Mutations in a minibinder against ADP-ribose pyrophosphatase

A phenylalanine on a helix near the C-terminus of the target, an ADP-ribose pyrophosphatase from the bacterial candidate phyla, marked the site addressed by this 69-residue minibinder. None of these binders was made or assayed, so all structures and binding effects are predictions.

Target sequence: MKIPETAKLVHKGIVFDVYQWEQELFDGTKTTFEGLKRPNTVQVIPLLGDKIVLAKEQQPLTRERYTFLGGRQEPGEEPLETAKRELLEEAGLSSDNWEMISAYEPSGKIEWTVCIYAARDCQKISEQKLDAGEKIELEEVTWDDFVDKVSSRNFWEKMCSNDVFRMKYEGGLEEYKQKIYGK

Starting binder: SRYFFDMNPEEYKDLLAKMTAEDLERFVAVNFDNIDILDIIDEAPLSPEQKSALDTLFKRMDEDEAELQ

Predicted complex (target, then binder):
């Protein structure tokens, strides 16, 4: 969703800013609506040869999870700049062959876009540069293993998981693969 | 051409009915926090095999939740 230009900032959080505005309903009455705004998320599906690189991450009080590489878009960054920065920081990888695979808004209450890029023909150019207290392991997976991991409860990005389930039974999974691999 | 969230409730039910029992179990495990999806699952025309797989899943999730606390 987009926060209306008439909205007022009522709280500035660390991640979320809270906005309120007057909304006219279908019957012509007005009520106060509330929405959140947060920085966009940019994620990366890196390819090393024919393998996809996933992050395997464990937090102190949660189960081990698979996810895409990525992070928050910073002020003044374009989404691709974020993608390149996060790939370098989290994996030490670089690429000259990028494509945006998808972009979606996870919530009707939050102004927040998640962008996903494929980074093809990646090369290792440095070591990981992780924040203190983070533990991210990289795992190279085949396409079939990628589909299996994404469609499991241990995968973080549930919107992607649900799209993979849809494509398995409705069709389009091969086209999705081709888009990721750039073929 | 479209995303999962673009599907209407009837399309969701048709999708669920096509799934193997294994994939349905995994799908529900992915979405167990989403009340809107769980409501659609309750209305879907599931086979006895699919229903049995979900019953087994919910029993395991209760056990796993107890261990995490």
């Amino acid at each position: 969703m987009k926060i209306p230009e008439t909205a007022k900032l009522v709280h500035k959080g660390i991640v979320f800013d809270v906005y309120q505005w007057e909304q006219e309903l279908f019957d012509g009455t007005k009520t106060t609506f509330e929405g959140l705004k947060r920085p966009n998320t940019v994620q990366v599906i890196p390819l090393l040869g024919d393998k996809i690189v996933l992050a395997k991450e464990q937090q102190p009080l949660t189960r081990e999870r698979y996810t895409f590489l990525g992070g928050r878009q910073e002020p003044g960054e374009e989404p691709l700049e974020t993608a390149k920065r996060e790939l370098l920081e989290e994996a030490g990888l670089s690429s000259d062959n990028w494509e945006m695979i998808s972009a979606y808004e996870p919530s009707g209450k939050i102004e927040w876009t998640v962008c996903i890029y494929a980074a093809r023909d990646c090369q290792k150019i440095s070591e990981q540069k992780l924040d203190a207290g983070e533990k991210i392991e990289l795992e190279e997976v085949t396409w079939d293993d990628f589909v299996d991991k994404v469609s499991s409860r241990n995968f973080w990005e549930k919107m992607c998981s649900n799209d993979v389930f849809r494509m398995k039974y409705e069709g389009g999974l091969e086209e999705y693969k081709q888009k990721i691999y750039g073929k | 051409s479209r995303y999962f969230f673009d599907m209407n409730p009837e399309e969701y039910k048709d999708l669920l009915a096509k799934m193997t029992a294994e994939d349905l179990e995994r799908f529900v495990a992915v979405n167990f926090d989403n009340i809107d999806i769980l409501d659609i699952i309750d209305e879907a025309p599931l086979s006895p095999e699919q229903k049995s797989a979900l019953d087994t899943l919910f029993k395991r999730m209760d056990e796993d939740e107890a261990e995490l606390q």

That phenylalanine, F165, and the nearby Y169 offered two aromatic faces, against which the binder placed L15, M19, D23, R26 and F27. At the edges, binder D23 paired with target K168, and binder R26 with target D148. The binder's N-terminal loop ran past target M159, N162, D163 and R166, while its fourth helix reached target R63 and R153. Each step was made from and compared with the working design, meaning the best one up to that point.

Step 1. Y3R+F5Y changed two aromatic residues in the N-terminal loop, where Y3 had rested on target S102 and D163, and F5 on target M159. The pair seemed to leave predicted affinity intact and was not kept. R3 formed a salt bridge with target D163 and Y5 a hydrogen bond with target N162, but binder R2 lost its salt bridge to target E170. The gains and losses may have cancelled.

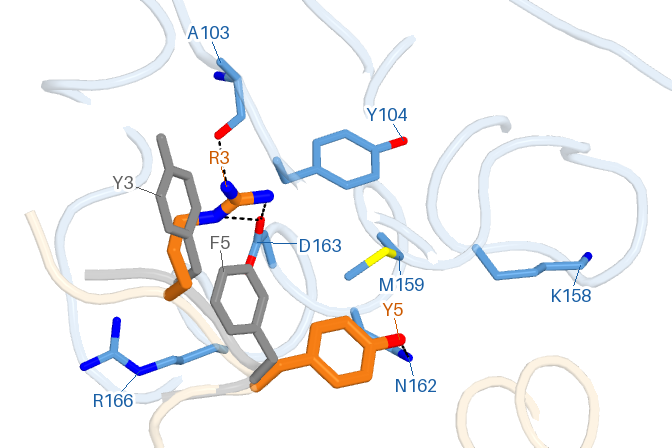
Y3R+F5Y near target Y104, M159, N162 and D163, with old side chains gray, new ones orange and target residues blue. Only one of the repeated predictions is pictured each time, with dashes for its possible hydrogen bonds; some don't hold up in repeat predictions, and the text doesn't count them.

Step 2. F4Y+R26K altered the loop and helix 2. F4 had lain against target N162 and D163, while R26 had bonded to target D148 and S151 and touched S152 and F165. Relative to the working design, the pair greatly weakened the modelled association and was dropped. Y4 touched only target M159, K26 kept only target F165, and binder R2 lost its bonds to the target. Lysine probably could not reproduce arginine's spread of hydrogen bonds, though either mutation could have caused the loss.

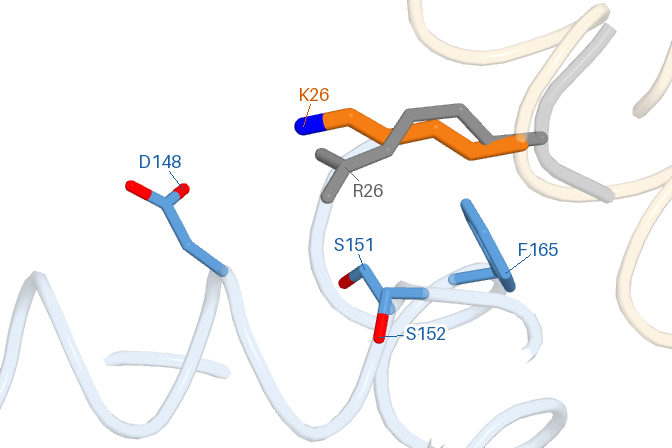
R26K with target D148, S151, S152 and F165.

Step 3. D64E lengthened an acidic side chain in helix 4 that had formed salt bridges with target R63 and R153. Assessed against the target, the variant showed a gain in predicted affinity and became the working design. E64 kept both partners, and binder F4 gained contact with target R166. The extra methylene may have let the carboxylate meet the arginines with less strain.

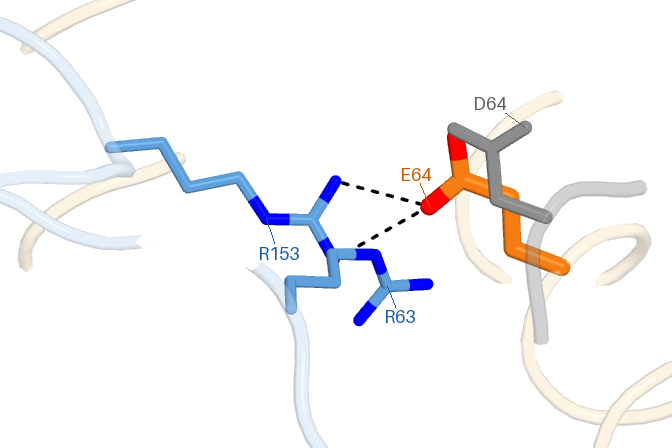
D64E with target R63 and R153.

Step 4. F5E put a charge in place of a loop phenylalanine that by then only grazed target Y104. It seemed to diminish predicted affinity sharply and was not kept. E5 found no lasting partner, binder Y3 lost its hold on target A103 and Y104, and binder R2 parted from target E170. The ring may have helped to position the loop in this design.

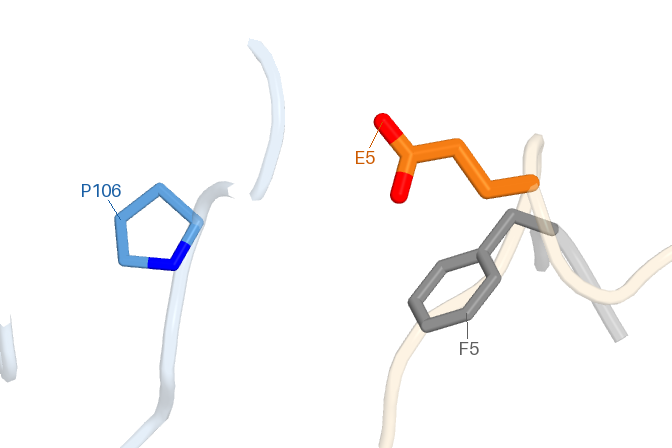
F5E near target P106, with the old binder laid onto the new pose.

Step 5. F27M replaced the helix 2 ring that had sat against target F165. Compared with the working design, it made the computed association far weaker and was discarded. M27 still reached F165, and binder V30 picked up target S161, but binder D23 slipped off F165 and the loop lost packing against target D163 and R166. A flexible methionine probably supported this surface less well than a rigid ring.

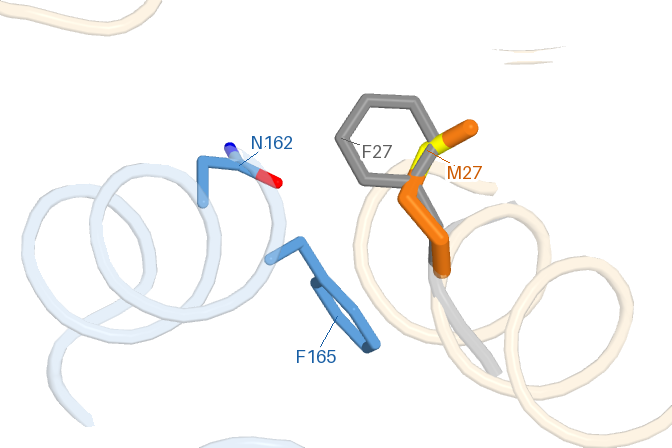
F27M with target N162 and F165.

Step 6. F5E+I35P combined the loop glutamate with a proline in helix 3. F5 had brushed target Y104, and I35 had made no lasting target contact. The variant registered a gain in predicted affinity, and both mutations were carried forward. E5 now hydrogen-bonded to target S107 and the backbone of G108. Binder Y3 left target S102 for M1, E105 and S107, while binder R2 lost its bonds to target R166 and E170. Only the proline distinguished this variant from that of step 4, so it evidently mattered alongside E5. As P35 also lacked a steady partner, it presumably acted through the binder's shape.

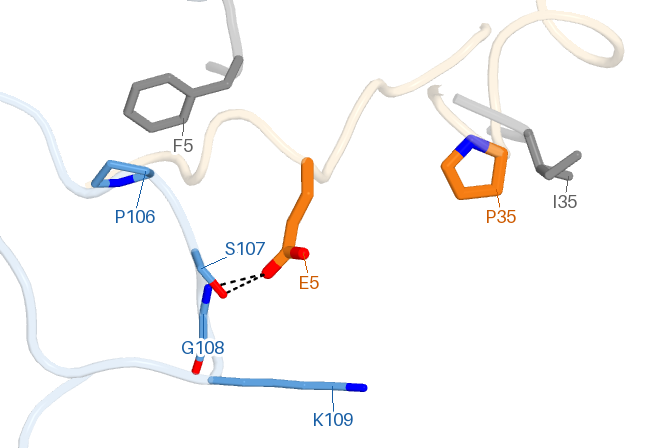
F5E+I35P with target P106, S107, G108 and K109, the old binder laid onto the new pose.

Step 7. M61L exchanged a helix 4 methionine that had only skimmed target R153. It appeared to leave predicted affinity unchanged, and the methionine stayed. L61 made the same marginal contact, suggesting that either hydrophobic side chain could serve at this edge.

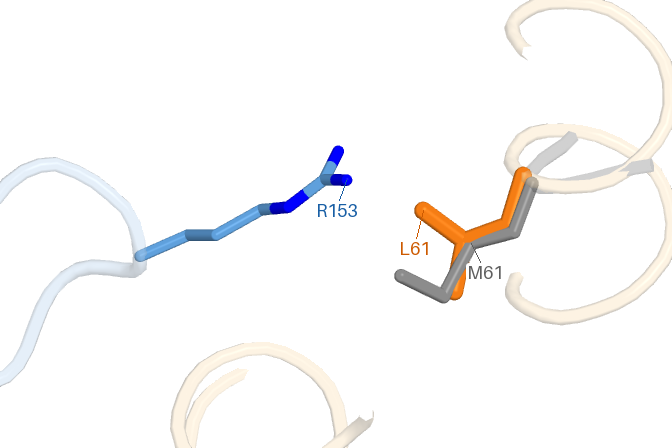
M61L beside target R153.

Step 8. F58Y added a hydroxyl to a helix 4 ring that had no regular partner on the target. Relative to the working design, it weakened the predicted association and was set aside. Y58 found no partner either, but the binder shifted. Its Y3 left target M1, E105 and S107, while R2 and F4 regained backbone hydrogen bonds. The hydroxyl may have disturbed packing within the binder.

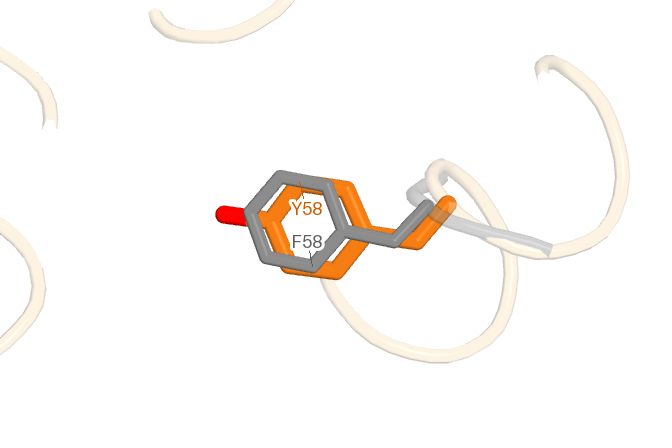
F58Y, with no target residue near enough to be drawn.

Step 9. D36E extended a helix 3 aspartate that had not steadily engaged the target. The variant showed a loss in computed affinity and was not kept. E36 remained unengaged, and binder Y3 again lost target M1, E105 and S107, although binder M7 and M61 settled against target R166 and R153, respectively. The contacts did not reveal how position 36 produced these changes.

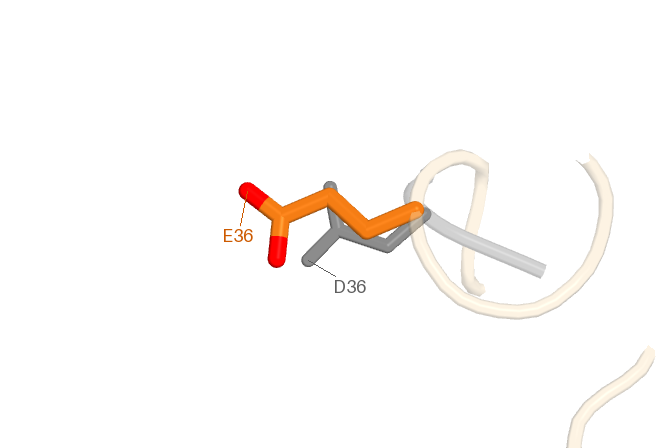
D36E, with no target residue within drawing range.

Step 10. E25Q+M61L removed a charge from helix 2 and repeated the leucine substitution. E25 had held no stable target contact, and M61 had lightly touched target R153. The pair seemed to preserve predicted affinity, and the working design stood. Q25 and L61 behaved like the residues they replaced. Together with step 7, this suggested that the charge at position 25 mattered little.

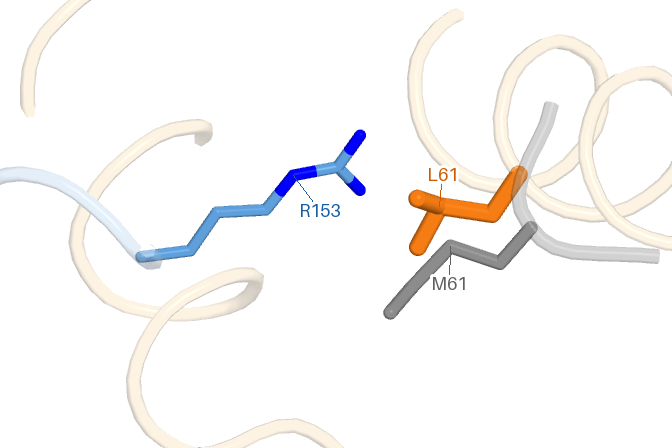
The M61L mutation with target R153.

Step 11. Y12K+D36E placed a lysine in helix 1 along with the helix 3 glutamate. Y12 had just reached target N162 and R166, and D36 had no steady target partner. Relative to the working design, the pair strengthened the modelled association, and both were adopted. Neither new side chain held the target, but the binder moved. Its R2 recovered a backbone hydrogen bond to target R166, and Y3 returned from target M1, E105 and S107 to S102 and A103. Comparison with step 9 pointed to Y12K, at least in the presence of E36. Removing the bulky ring may have let the loop settle differently.

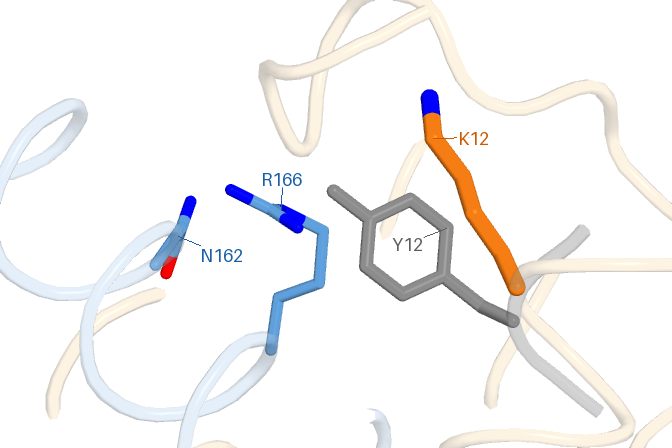
Y12K with target N162 and R166.

Step 12. R2I replaced the loop arginine whose backbone had bonded to target R166. It seemed to leave the expected affinity about the same and was not adopted. I2 lay against target M167 and Y176, and the backbones of binder S1 and Y3 took over bonding to R166, while Y3 and F4 lost some packing. The new contacts plausibly offset those given up.

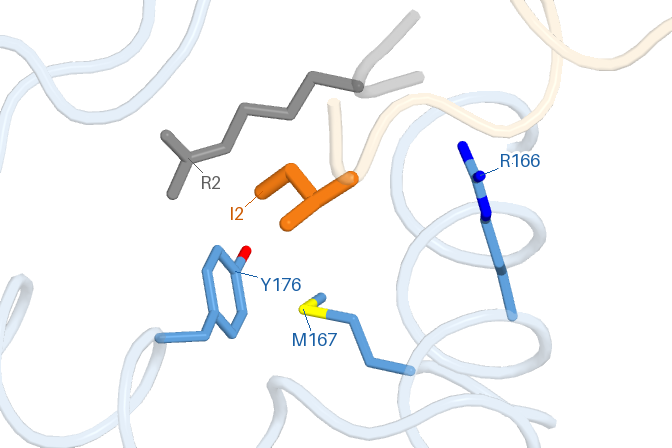
R2I with target R166, M167 and Y176.

Step 13. T20I+R26N changed two polar residues. T20 had hydrogen-bonded to target Y169 through both backbone and side chain, and R26 had engaged target D148, S151 and F165. The variant suffered a large loss in predicted affinity and was dropped. It could not be placed reliably on the target, so its contacts were unknown. Isoleucine lacks threonine's hydroxyl, and asparagine lacks arginine's reach and charge, so either could have been responsible.

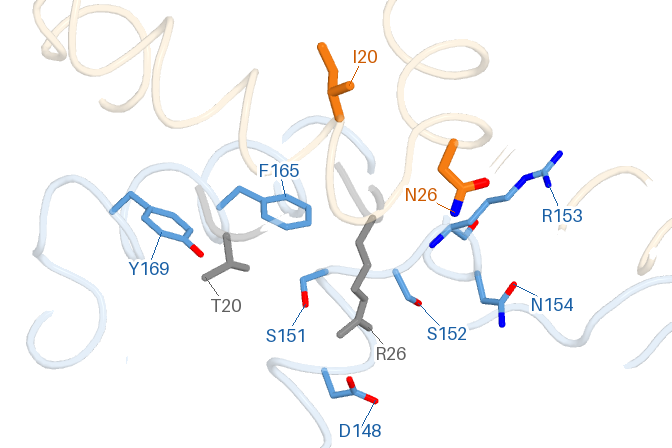
T20I+R26N laid onto the earlier design's pose, near target D148, S151, F165 and Y169.

Step 14. L15W enlarged a helix 1 leucine that had nestled against target R166 and Y169. It appeared to reduce predicted affinity severely, and the leucine was retained. No dependable binding arrangement emerged. The indole was probably too large for the space that leucine had filled.

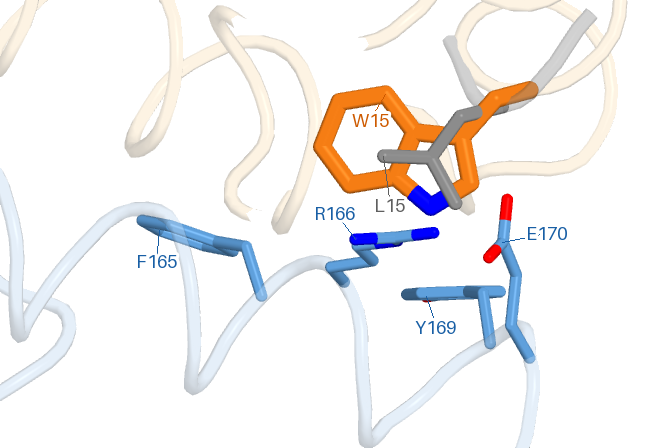
L15W with target F165, R166, Y169 and E170.

Step 15. D23Q neutralized and lengthened a helix 2 aspartate that had touched target F165, hydrogen-bonded to Y169 and formed a salt bridge with K168. Against the working design, it greatly weakened the computed association and was rejected. The variant's position on the target was uncertain. Glutamine cannot form the salt bridge, and its extra length may also have spoiled the fit beside Y169.

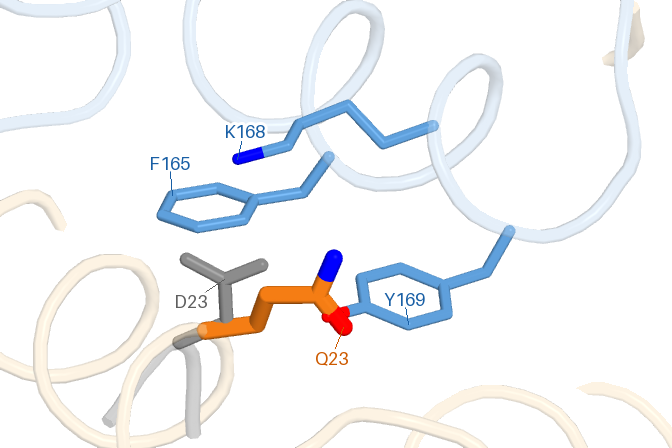
D23Q laid onto the earlier design's pose, with target F165, K168 and Y169.

Step 16. F4L+F32R replaced phenylalanines in two loops. F4 had contacted target N162 and R166, with its backbone bonded to D163, and F32 had leaned on target R153. The variant showed a loss in predicted affinity and was not kept. L4 retained only N162, R32 scarcely met R153, and binder Y3 and M19 lost packing despite some new contacts from Y3 and R26. The smaller leucine and repulsion between the arginines were both plausible causes, but neither was tried alone.

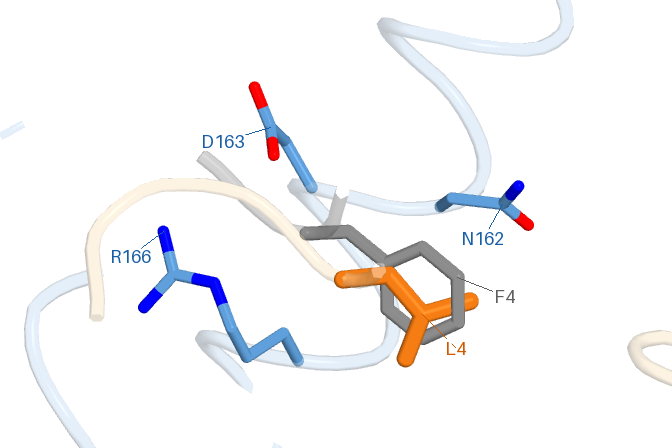
F4L with target N162, D163 and R166.

The best design overall was that of step 11, which carried F5E+Y12K+I35P+D36E+D64E. It was predicted to bind far better than the starting design, and its interface was modelled with confidence.

Final binder: SRYFEDMNPEEKKDLLAKMTAEDLERFVAVNFDNPEILDIIDEAPLSPEQKSALDTLFKRMDEEEAELQ

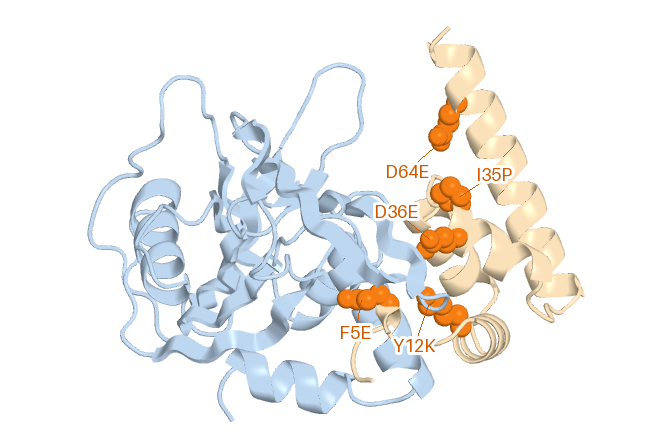
The final complex, with the target pale blue, the binder pale orange and side chains that differ from the start as orange spheres.

The predictions favored a close fit around target F165 and Y169, with leucine at binder position 15, a short acid at 23 facing target K168, and an aromatic ring at 27. Extra bulk at 15, a neutral amide at 23 and a flexible chain at 27 were each very costly. Evidence from paired mutations also supported keeping arginine at 26 for target D148 and S151, threonine at 20 for Y169, and phenylalanines at 4 and 32 for R166 and R153. At binder position 64, glutamate suited the target's nearby arginines better than aspartate.

Binder positions 2, 3, 25 and 61 tolerated the substitutions tried. Residues without steady target contacts still mattered: tyrosine at 58 was disfavored, and glutamates at 5 and 36 were unfavorable alone, being favored only together with P35 and K12, respectively.